# A helical minibinder on the surface of barstar

The surface that this binder covers on barstar from Janibacter, a barnase inhibitor, spans helices, strands and loops. It mixes aromatic side chains with charged ones and with exposed backbone. The binder is a 65-residue protein with three helices.

Target sequence: MGLYVKYNVGVAGLIAVADIAFPELMEVDGLVFIKARYAGFSQKTLDDWRERLGDDGAALARVVNNFVVWDELDVDGDGDDISDVMAAEFIAECWRARAAADFPDRNIVVEVVDQYGPTVVMYEPNV

Starting binder sequence: SEKATRKRMRAAFDEFAAEHGRGDPLEQAEKLVEYLKARGFSSEEADRFRDHFEMLFDRYQRAAQ

The predicted pose of the binder on its target:
């Protein structure tokens, strides 16, 4: 394990993992977003999603705040899903900790769902 | 397996987006679904992930900027 990390992950890899696991969060119009992912959408695209979602803030947050393991990481297509699910659960626990630290008075939910493989989603439920 | 199929779909997305990835994400996602069907992916597999492909096209366009 140590040699694997040294030669296959390295310092840059660890920093990339930290950016995935503990992303900077922001609040826009009362909704909590992962900053880098929110910034990745044009305002037109966000407006289009809002129109289709009927002003459902939790649904919009789910569109922005997700991590699809099979799309965002290089996975062994011939292997089982155990490590993939473990990666998603690890990321989810990290997102929960970041959200609780940044927004301790909010009810922010982070879930691992099976939507295109193991997927981490973060949103705040509407009443 | 489903995982191997999804990895192949992502590779097809990357290829398609390099040629056709500029434009309305919804329209491009619909074109990719038809492209996948033409390449032998099942209709159920391709149609199931249409909304996901739309999201990927939007992210791809941002990364290319």
């Amino acid at each position: 394990m140590g040699l694997y990390v040294k030669y296959n992950v390295g310092v840059a890899g660890l920093i990339a993992v930290a950016d995935i696991a503990f992303p900077e969060l922001m609040e826009v119009d009362g909704l909590v977003f992962i900053k880098a992912r929110y910034a990745g959408f044009s305002q037109k695209t966000l407006d289009d999603w809002r129109e289709r979602l009927g002003d459902d803030g939790a649904a919009l947050a789910r569109v922005v705040n997700n991590f699809v393991v099979w799309d965002e990481l290089d996975v062994d297509g011939d292997g089982d899903d155990i490590s993939d699910v473990m990666a998603a659960e690890f990321i989810a626990e990290c997102w929960r900790a970041r959200a609780a630290a940044d927004f301790p008075d909010r009810n922010i939910v982070v879930e691992v769902v099976d939507q295109y493989g193991p997927t981490v989603v973060m949103y705040e439920p509407n009443v | 397996s489903e995982k191997a199929t999804r990895k192949r779909m992502r590779a097809a997305f990357d290829e398609f987006a390099a040629e056709h990835g500029r434009g309305d994400p919804l329209e491009q996602a619909e074109k990719l679904v038809e492209y996948l069907k033409a390449r032998g992916f099942s209709s159920e597999e391709a149609d199931r992930f249409r909304d996901h492909f739309e999201m990927l096209f939007d992210r791809y366009q941002r990364a290319a900027q």

The structures are computed rather than measured, and each effect on binding is a prediction drawn from the modelled interface. Every design is made from the best one so far, called the template, and compared with it.

## The binder's three helices

The starting binder is the first template, and the calculation cannot place it reliably on the target.

The first design, A4R+L26R+R62V, changes one residue in each helix and is predicted to leave binding about the same. Two arginines arrive and one leaves, but the binder still has no settled position.

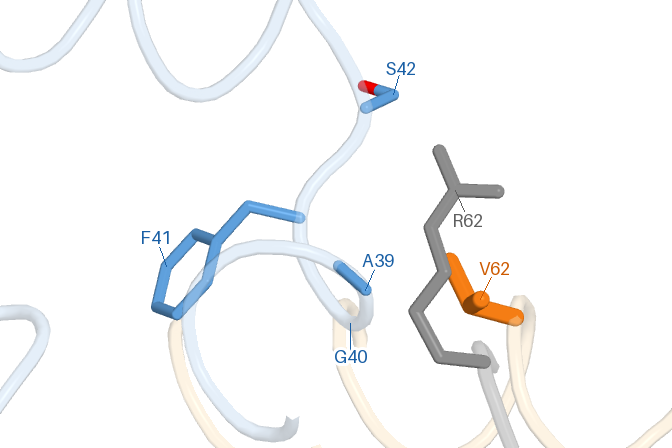
Binder change R62V beside target A39, G40, F41 and S42, with the old side chain gray, the new one orange and target residues blue. Here and below, any dashes link polar atoms that lie close in one sampled model; the text counts only contacts that most of the models share.

E2W+A4Q+D51F brings neither a predicted gain nor a loss. Aromatic rings replace acids in helices 1 and 3, yet no dependable interface emerges.

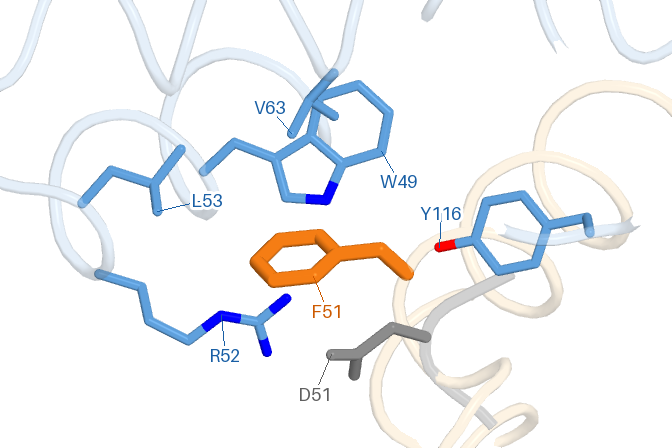
Binder change D51F with target W49, R52, V63 and Y116.

R6Q+R48N+L56R is also neutral in the calculation. Arginines in helices 1 and 3 become amides, a helix 3 leucine becomes charged, and the placement stays uncertain.

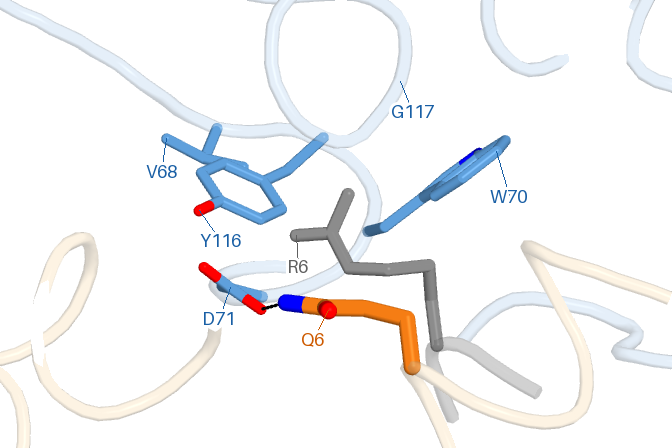
Binder change R6Q with target W70, D71 and Y116.

E2R+K3A+R62Y is predicted to diminish binding. It alters charges at both ends of the chain, but without a reliable complex the loss cannot be traced to any contact.

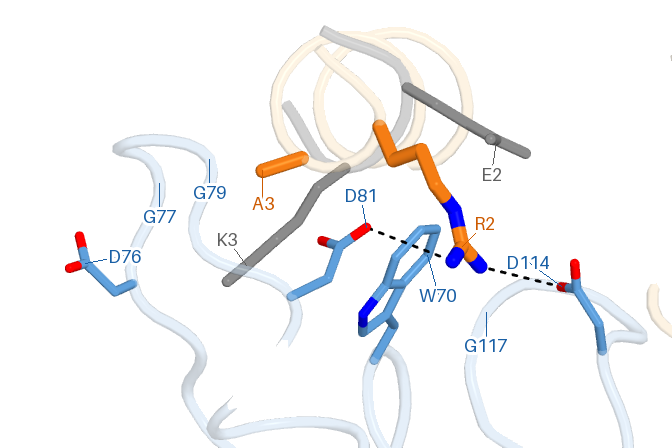
Binder changes E2R+K3A with target W70, D76, D81 and D114.

K3Y+R10P+F49I is disfavored by the calculation. Proline may disturb helix 1, although this is an inference from general chemistry, and the other two changes could also contribute.

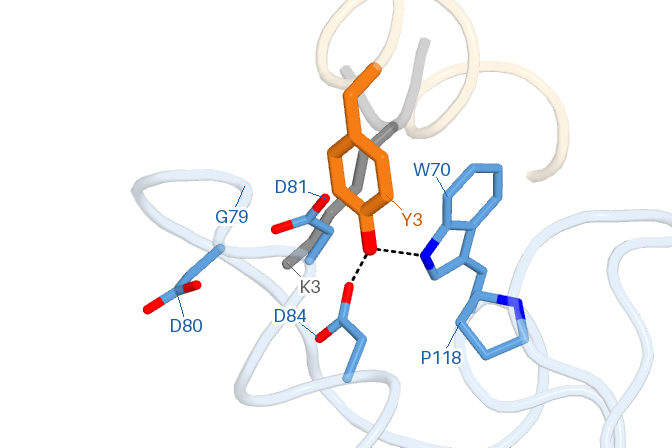
Binder change K3Y, with the old binder laid onto the new pose, beside target W70, D80, D81 and D84.

L26R alone makes no appreciable difference to predicted binding. With leucine or arginine at this helix 2 position, the binder's location remains unresolved.

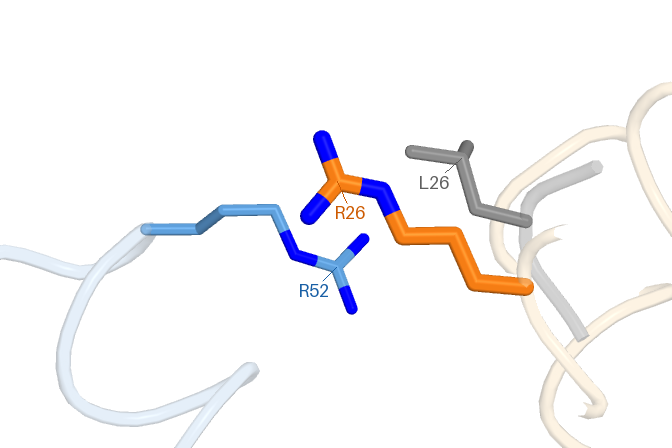
Binder change L26R with target R52.

H52Y+E54Y+R62D leaves the predicted stability of the complex about level. Two tyrosines and a charge reversal in helix 3 produce no trustworthy arrangement, and the starting sequence remains the template.

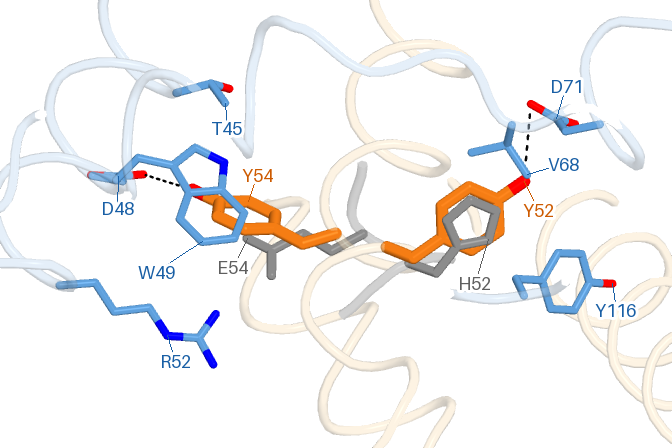
Binder changes H52Y+E54Y with target W49, R52, D71 and Y116.

## Helix 1 and target W70

R6Y is predicted to boost binding and becomes the template. The binder now takes a defined position, in which its Y6 lies against target W70 and D71 and forms a hydrogen bond to D71. Tyrosine probably suits this spot because it offers both a flat ring for packing and a hydroxyl for hydrogen bonding. Neither the original arginine nor the glutamine tried earlier, alongside other changes, has that combination.

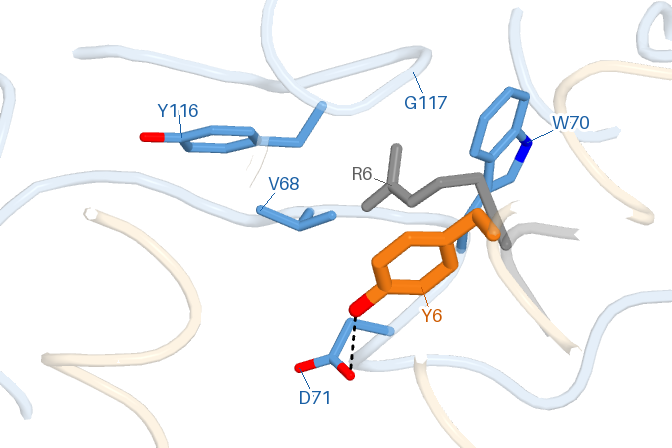
Binder change R6Y with target V68, W70, D71 and Y116.

E2V, a turn earlier in the helix, gives a predicted loss. The glutamate rests on target W70 and lies near the like charge of target D114. Valine keeps the W70 contact and removes that apparent repulsion, but binder K3 loses its packing with target V75, and binder M55 with target T45. These shifts may outweigh the relief; the local contacts alone do not explain the result.

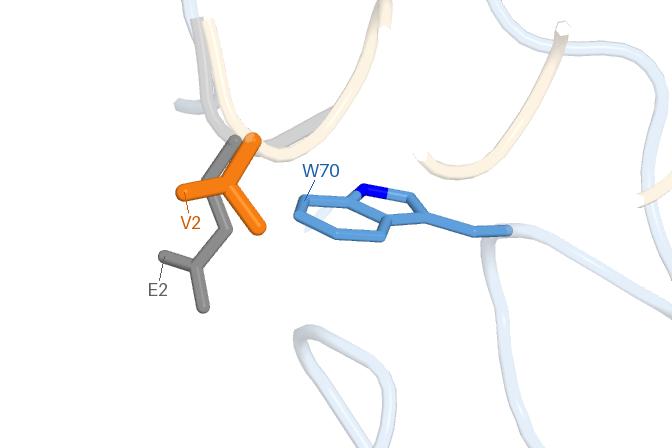
Binder change E2V with target W70.

## Helix 3 and target F41

R62V, now tried alone, is predicted to destabilize the complex. Near the end of helix 3, the arginine hydrogen bonds to the backbone of target A39 and G40 and lies along G40, F41 and S42. Valine makes no lasting contact, presumably because it is short and has no side-chain donor. Packing also rearranges elsewhere, with binder D51 and M55 both losing target W49.

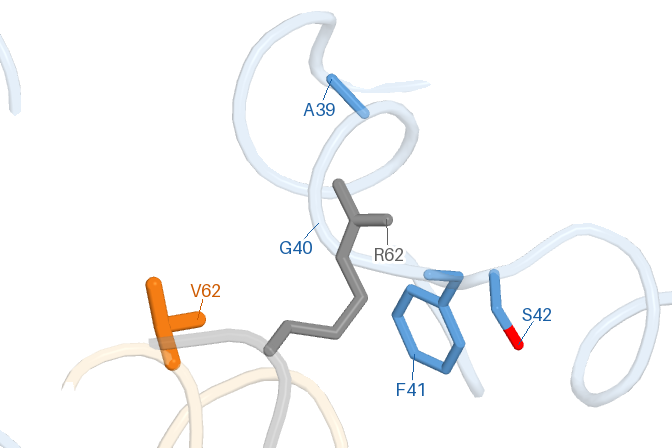
Binder change R62V with target A39, G40, F41 and S42.

L26R+M55I is favored by the calculation, and both changes are carried forward. In helix 3, methionine touches target F41, T45, W49 and V63, whereas isoleucine keeps only F41. In helix 2, a leucine that grazes target R52 becomes a positive charge close to it. Less packing and a possible repulsion do not explain a gain. L26R was neutral earlier, but in a binder with no defined position, so that comparison cannot assign the credit here.

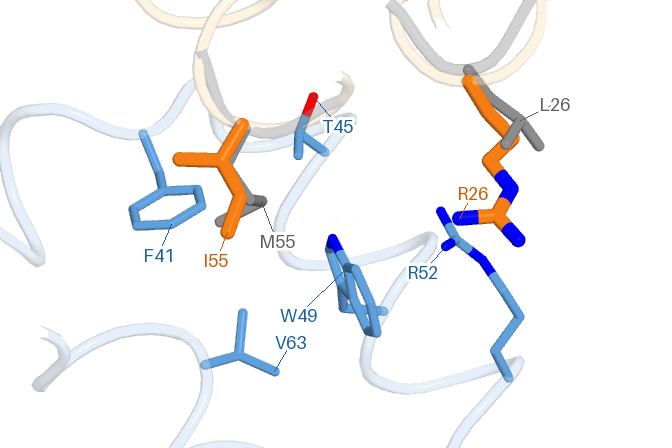
Binder changes L26R+M55I with target F41, T45, W49, R52 and V63.

## From the target's acidic loop to its helical face

K3I+E54R+D58L brings a large predicted loss, and the binder can no longer be placed reliably. In the template, binder K3 reaches from helix 1 into an acidic loop, hydrogen bonding to the backbone of target D76, G79 and D80 and forming salt bridges with D81 and D84. In helix 3, binder E54 pairs with target R52, while binder D58 hydrogen bonds to target S42 and T45. Isoleucine and leucine side chains cannot make these bonds, and arginine at 54 would face a like charge. Any of the three could contribute.

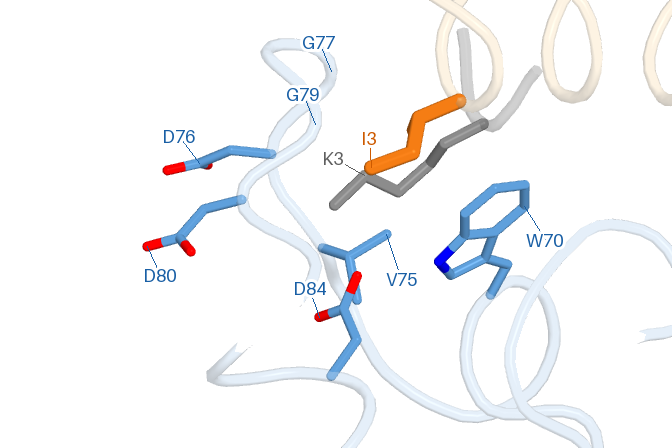
Binder change K3I with target W70, D76, G79, D80 and D84.

R10K+F49N is predicted to diminish binding. Lysine preserves the salt bridge from helix 1 to target D71, and asparagine in helix 3 still touches target Y116, so the contacts offer no clear cause. One possibility is that a small amide covers the tyrosine ring less well than a larger nonpolar side chain.

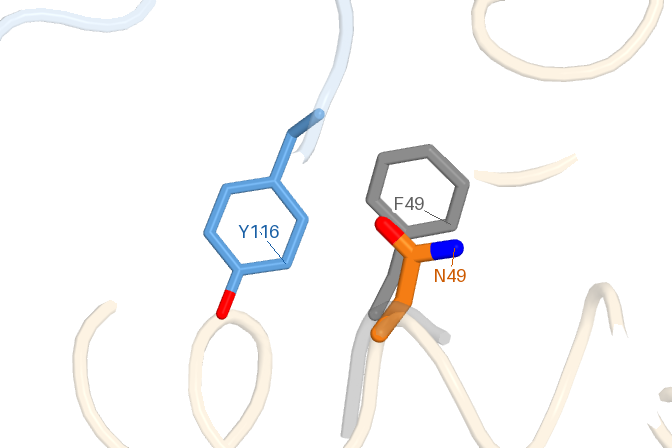
Binder change F49N with target Y116.

The calculation disfavors D51P. The aspartate sits against target W49, while proline only brushes W49 and Y116. Proline also lacks the backbone NH that a helix uses for hydrogen bonding, so distortion of helix 3 may add to the poorer packing.

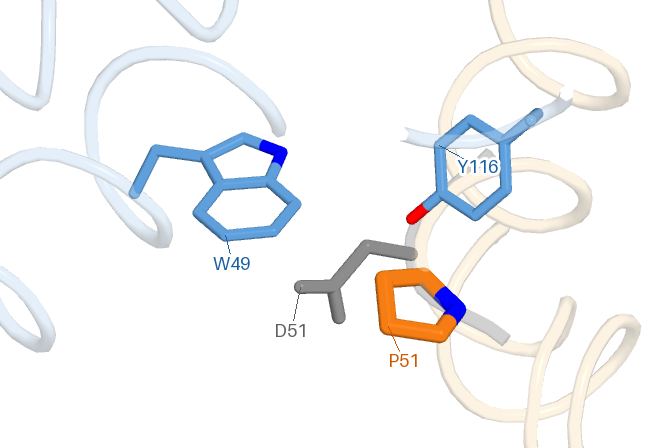
Binder change D51P with target W49 and Y116.

R62I is a predicted loss. Unlike valine, isoleucine does lie against target G40, F41 and S42, but it too gives up the hydrogen bonds to the backbone of A39 and G40. Together, the two single changes suggest that nonpolar contact here cannot replace arginine's hydrogen bonds.

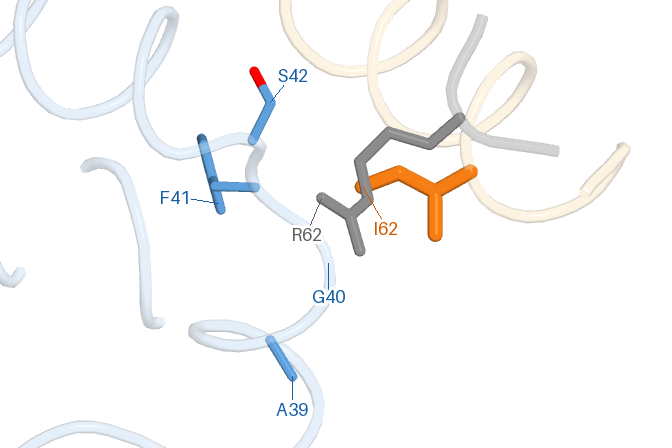
Binder change R62I with target A39, G40, F41 and S42.

K3R+K7N+E54Q is predicted to destabilize the complex. Arginine at 3 keeps the bonds to target G79 and D84 but loses those to D76, D80 and D81, which suggests that lysine's compact ammonium group fits the loop better. Asparagine at 7 loses a hydrogen bond to the backbone of target V75. Glutamine at 54 trades the salt bridge for hydrogen bonds to target D48 and R52. New salt bridges elsewhere apparently do not compensate, and the share of each change is unknown.

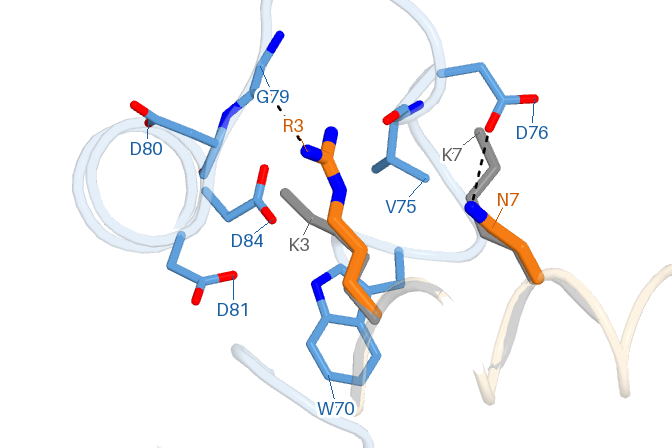
Binder changes K3R+K7N with target V75, D76, G79, D81 and D84.

R10Q+E54W+D58T is strongly disfavored by the calculation. Glutamine replaces the salt bridge to target D71 with hydrogen bonds to D71 and the W70 backbone. Tryptophan spreads over target D48, W49 and R52 but cannot pair with the arginine's charge. Threonine touches target F41 and lets go of S42 and T45. This is another large loss involving binder positions 54 and 58, which points to their polar bonds without isolating either.

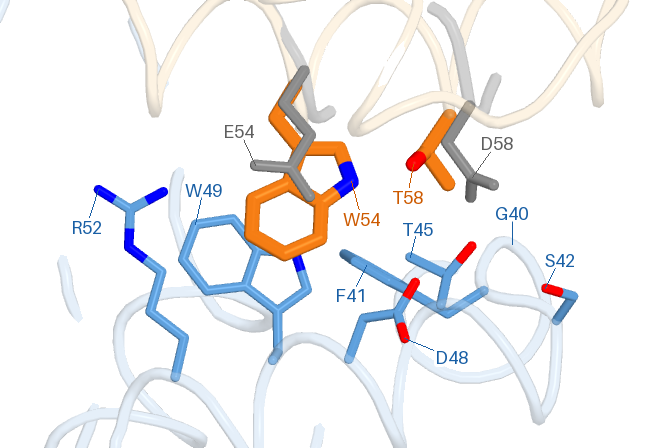
Binder changes E54W+D58T with target F41, S42, T45, W49 and R52.

## Around target Y116

E2R+F49M+H52R is predicted to stabilize the complex, and all three changes enter the template. Arginine at 2 still rests on target W70 and turns the like-charge encounter with target D114 into a salt bridge, which valine could not do. In helix 3, methionine maintains the contact with target Y116. The binder's new R52 keeps histidine's packing on target V68 and Y116 and forms a salt bridge to D71.

Better charge matching is a plausible reason for the gain, even though binder R48 gives up its own bridge to target D114 and binder K7 its hydrogen bond to target V75. No single change can take the credit. E2R also appeared in an earlier, disfavored design, but that one lacked binder K3, Y6 and R62.

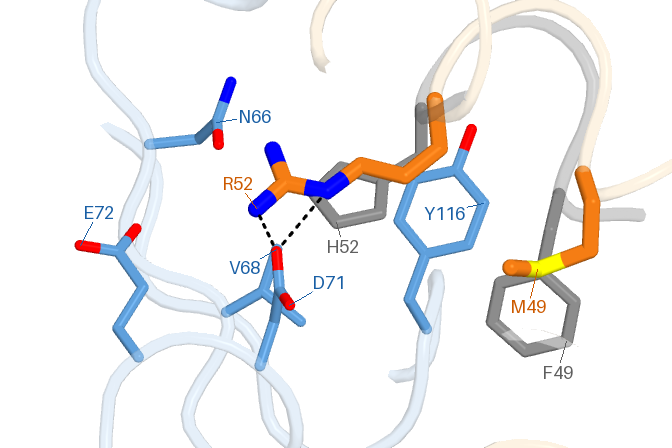
Binder changes F49M+H52R with target V68, D71, E72 and Y116.

R26S+R48I+D51I is predicted to diminish binding sharply. Serine removes the like charge near target R52. Isoleucine at 48 touches target Y116, but the backbone hydrogen bond to that residue disappears, and isoleucine at 51 meets target V63 instead of W49. Binder E54 also loses its packing on W49. Two β-branched residues may seat helix 3 less well, although the contacts only partly explain so large a loss.

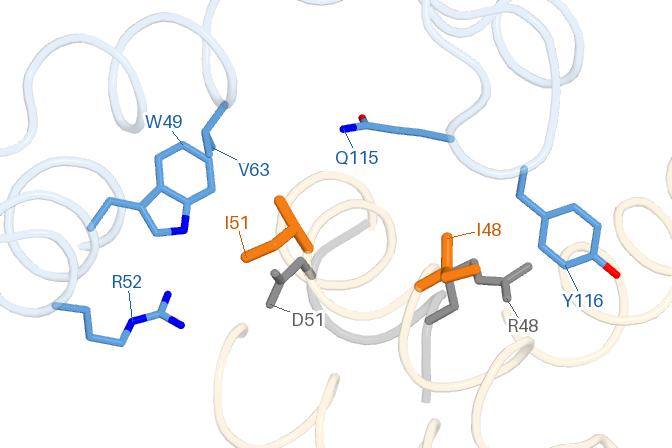
Binder changes R48I+D51I with target W49, R52, V63 and Y116.

## The whole interface

The best design carries E2R+R6Y+L26R+F49M+H52R+M55I. It shows a large predicted gain over the start, and its interface is modelled with confidence.

Final binder sequence: SRKATYKRMRAAFDEFAAEHGRGDPREQAEKLVEYLKARGFSSEEADRMRDRFEILFDRYQRAAQ

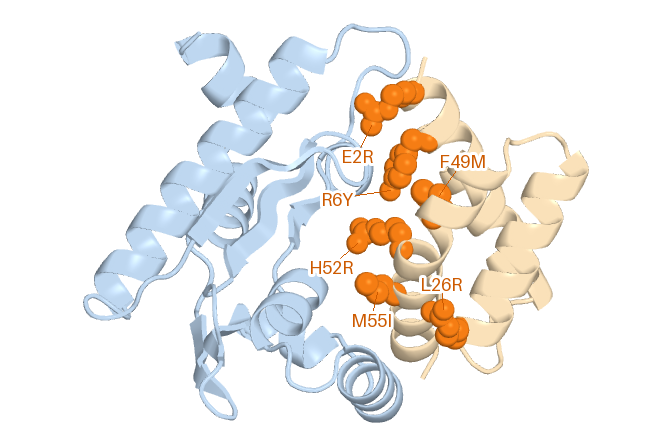
The final complex, with the target pale blue, the binder pale orange and side chains that differ from the start as orange spheres.

The predictions favor a binder that meets this target mainly with helices 1 and 3. On helix 1, the clearest preference is for tyrosine at 6, against target W70 and D71. Around it, the favored design places positive side chains opposite the target's acids: R2 at D114, K3 in the loop beside D81 and D84, and R10 at D71. The support for these three comes largely from combined changes.

On helix 3, the predictions favor a sizeable nonpolar residue at 49 against target Y116, arginine at 52 beside target D71, and isoleucine at 55 on target F41. Positive charge is not the pattern everywhere: binder E54 pairs with target R52, and binder D58 accepts hydrogen bonds from target S42 and T45. These preferences also rest on combined changes, whereas single changes support arginine at 62, bonded to the target backbone around A39.

The calculation disfavors proline within the contacting helices, valine at 2, and valine or isoleucine at 62. Its largest losses come from replacing several charged interface residues at once, so the changes most worth avoiding are those that trade established salt bridges and hydrogen bonds for nonpolar bulk.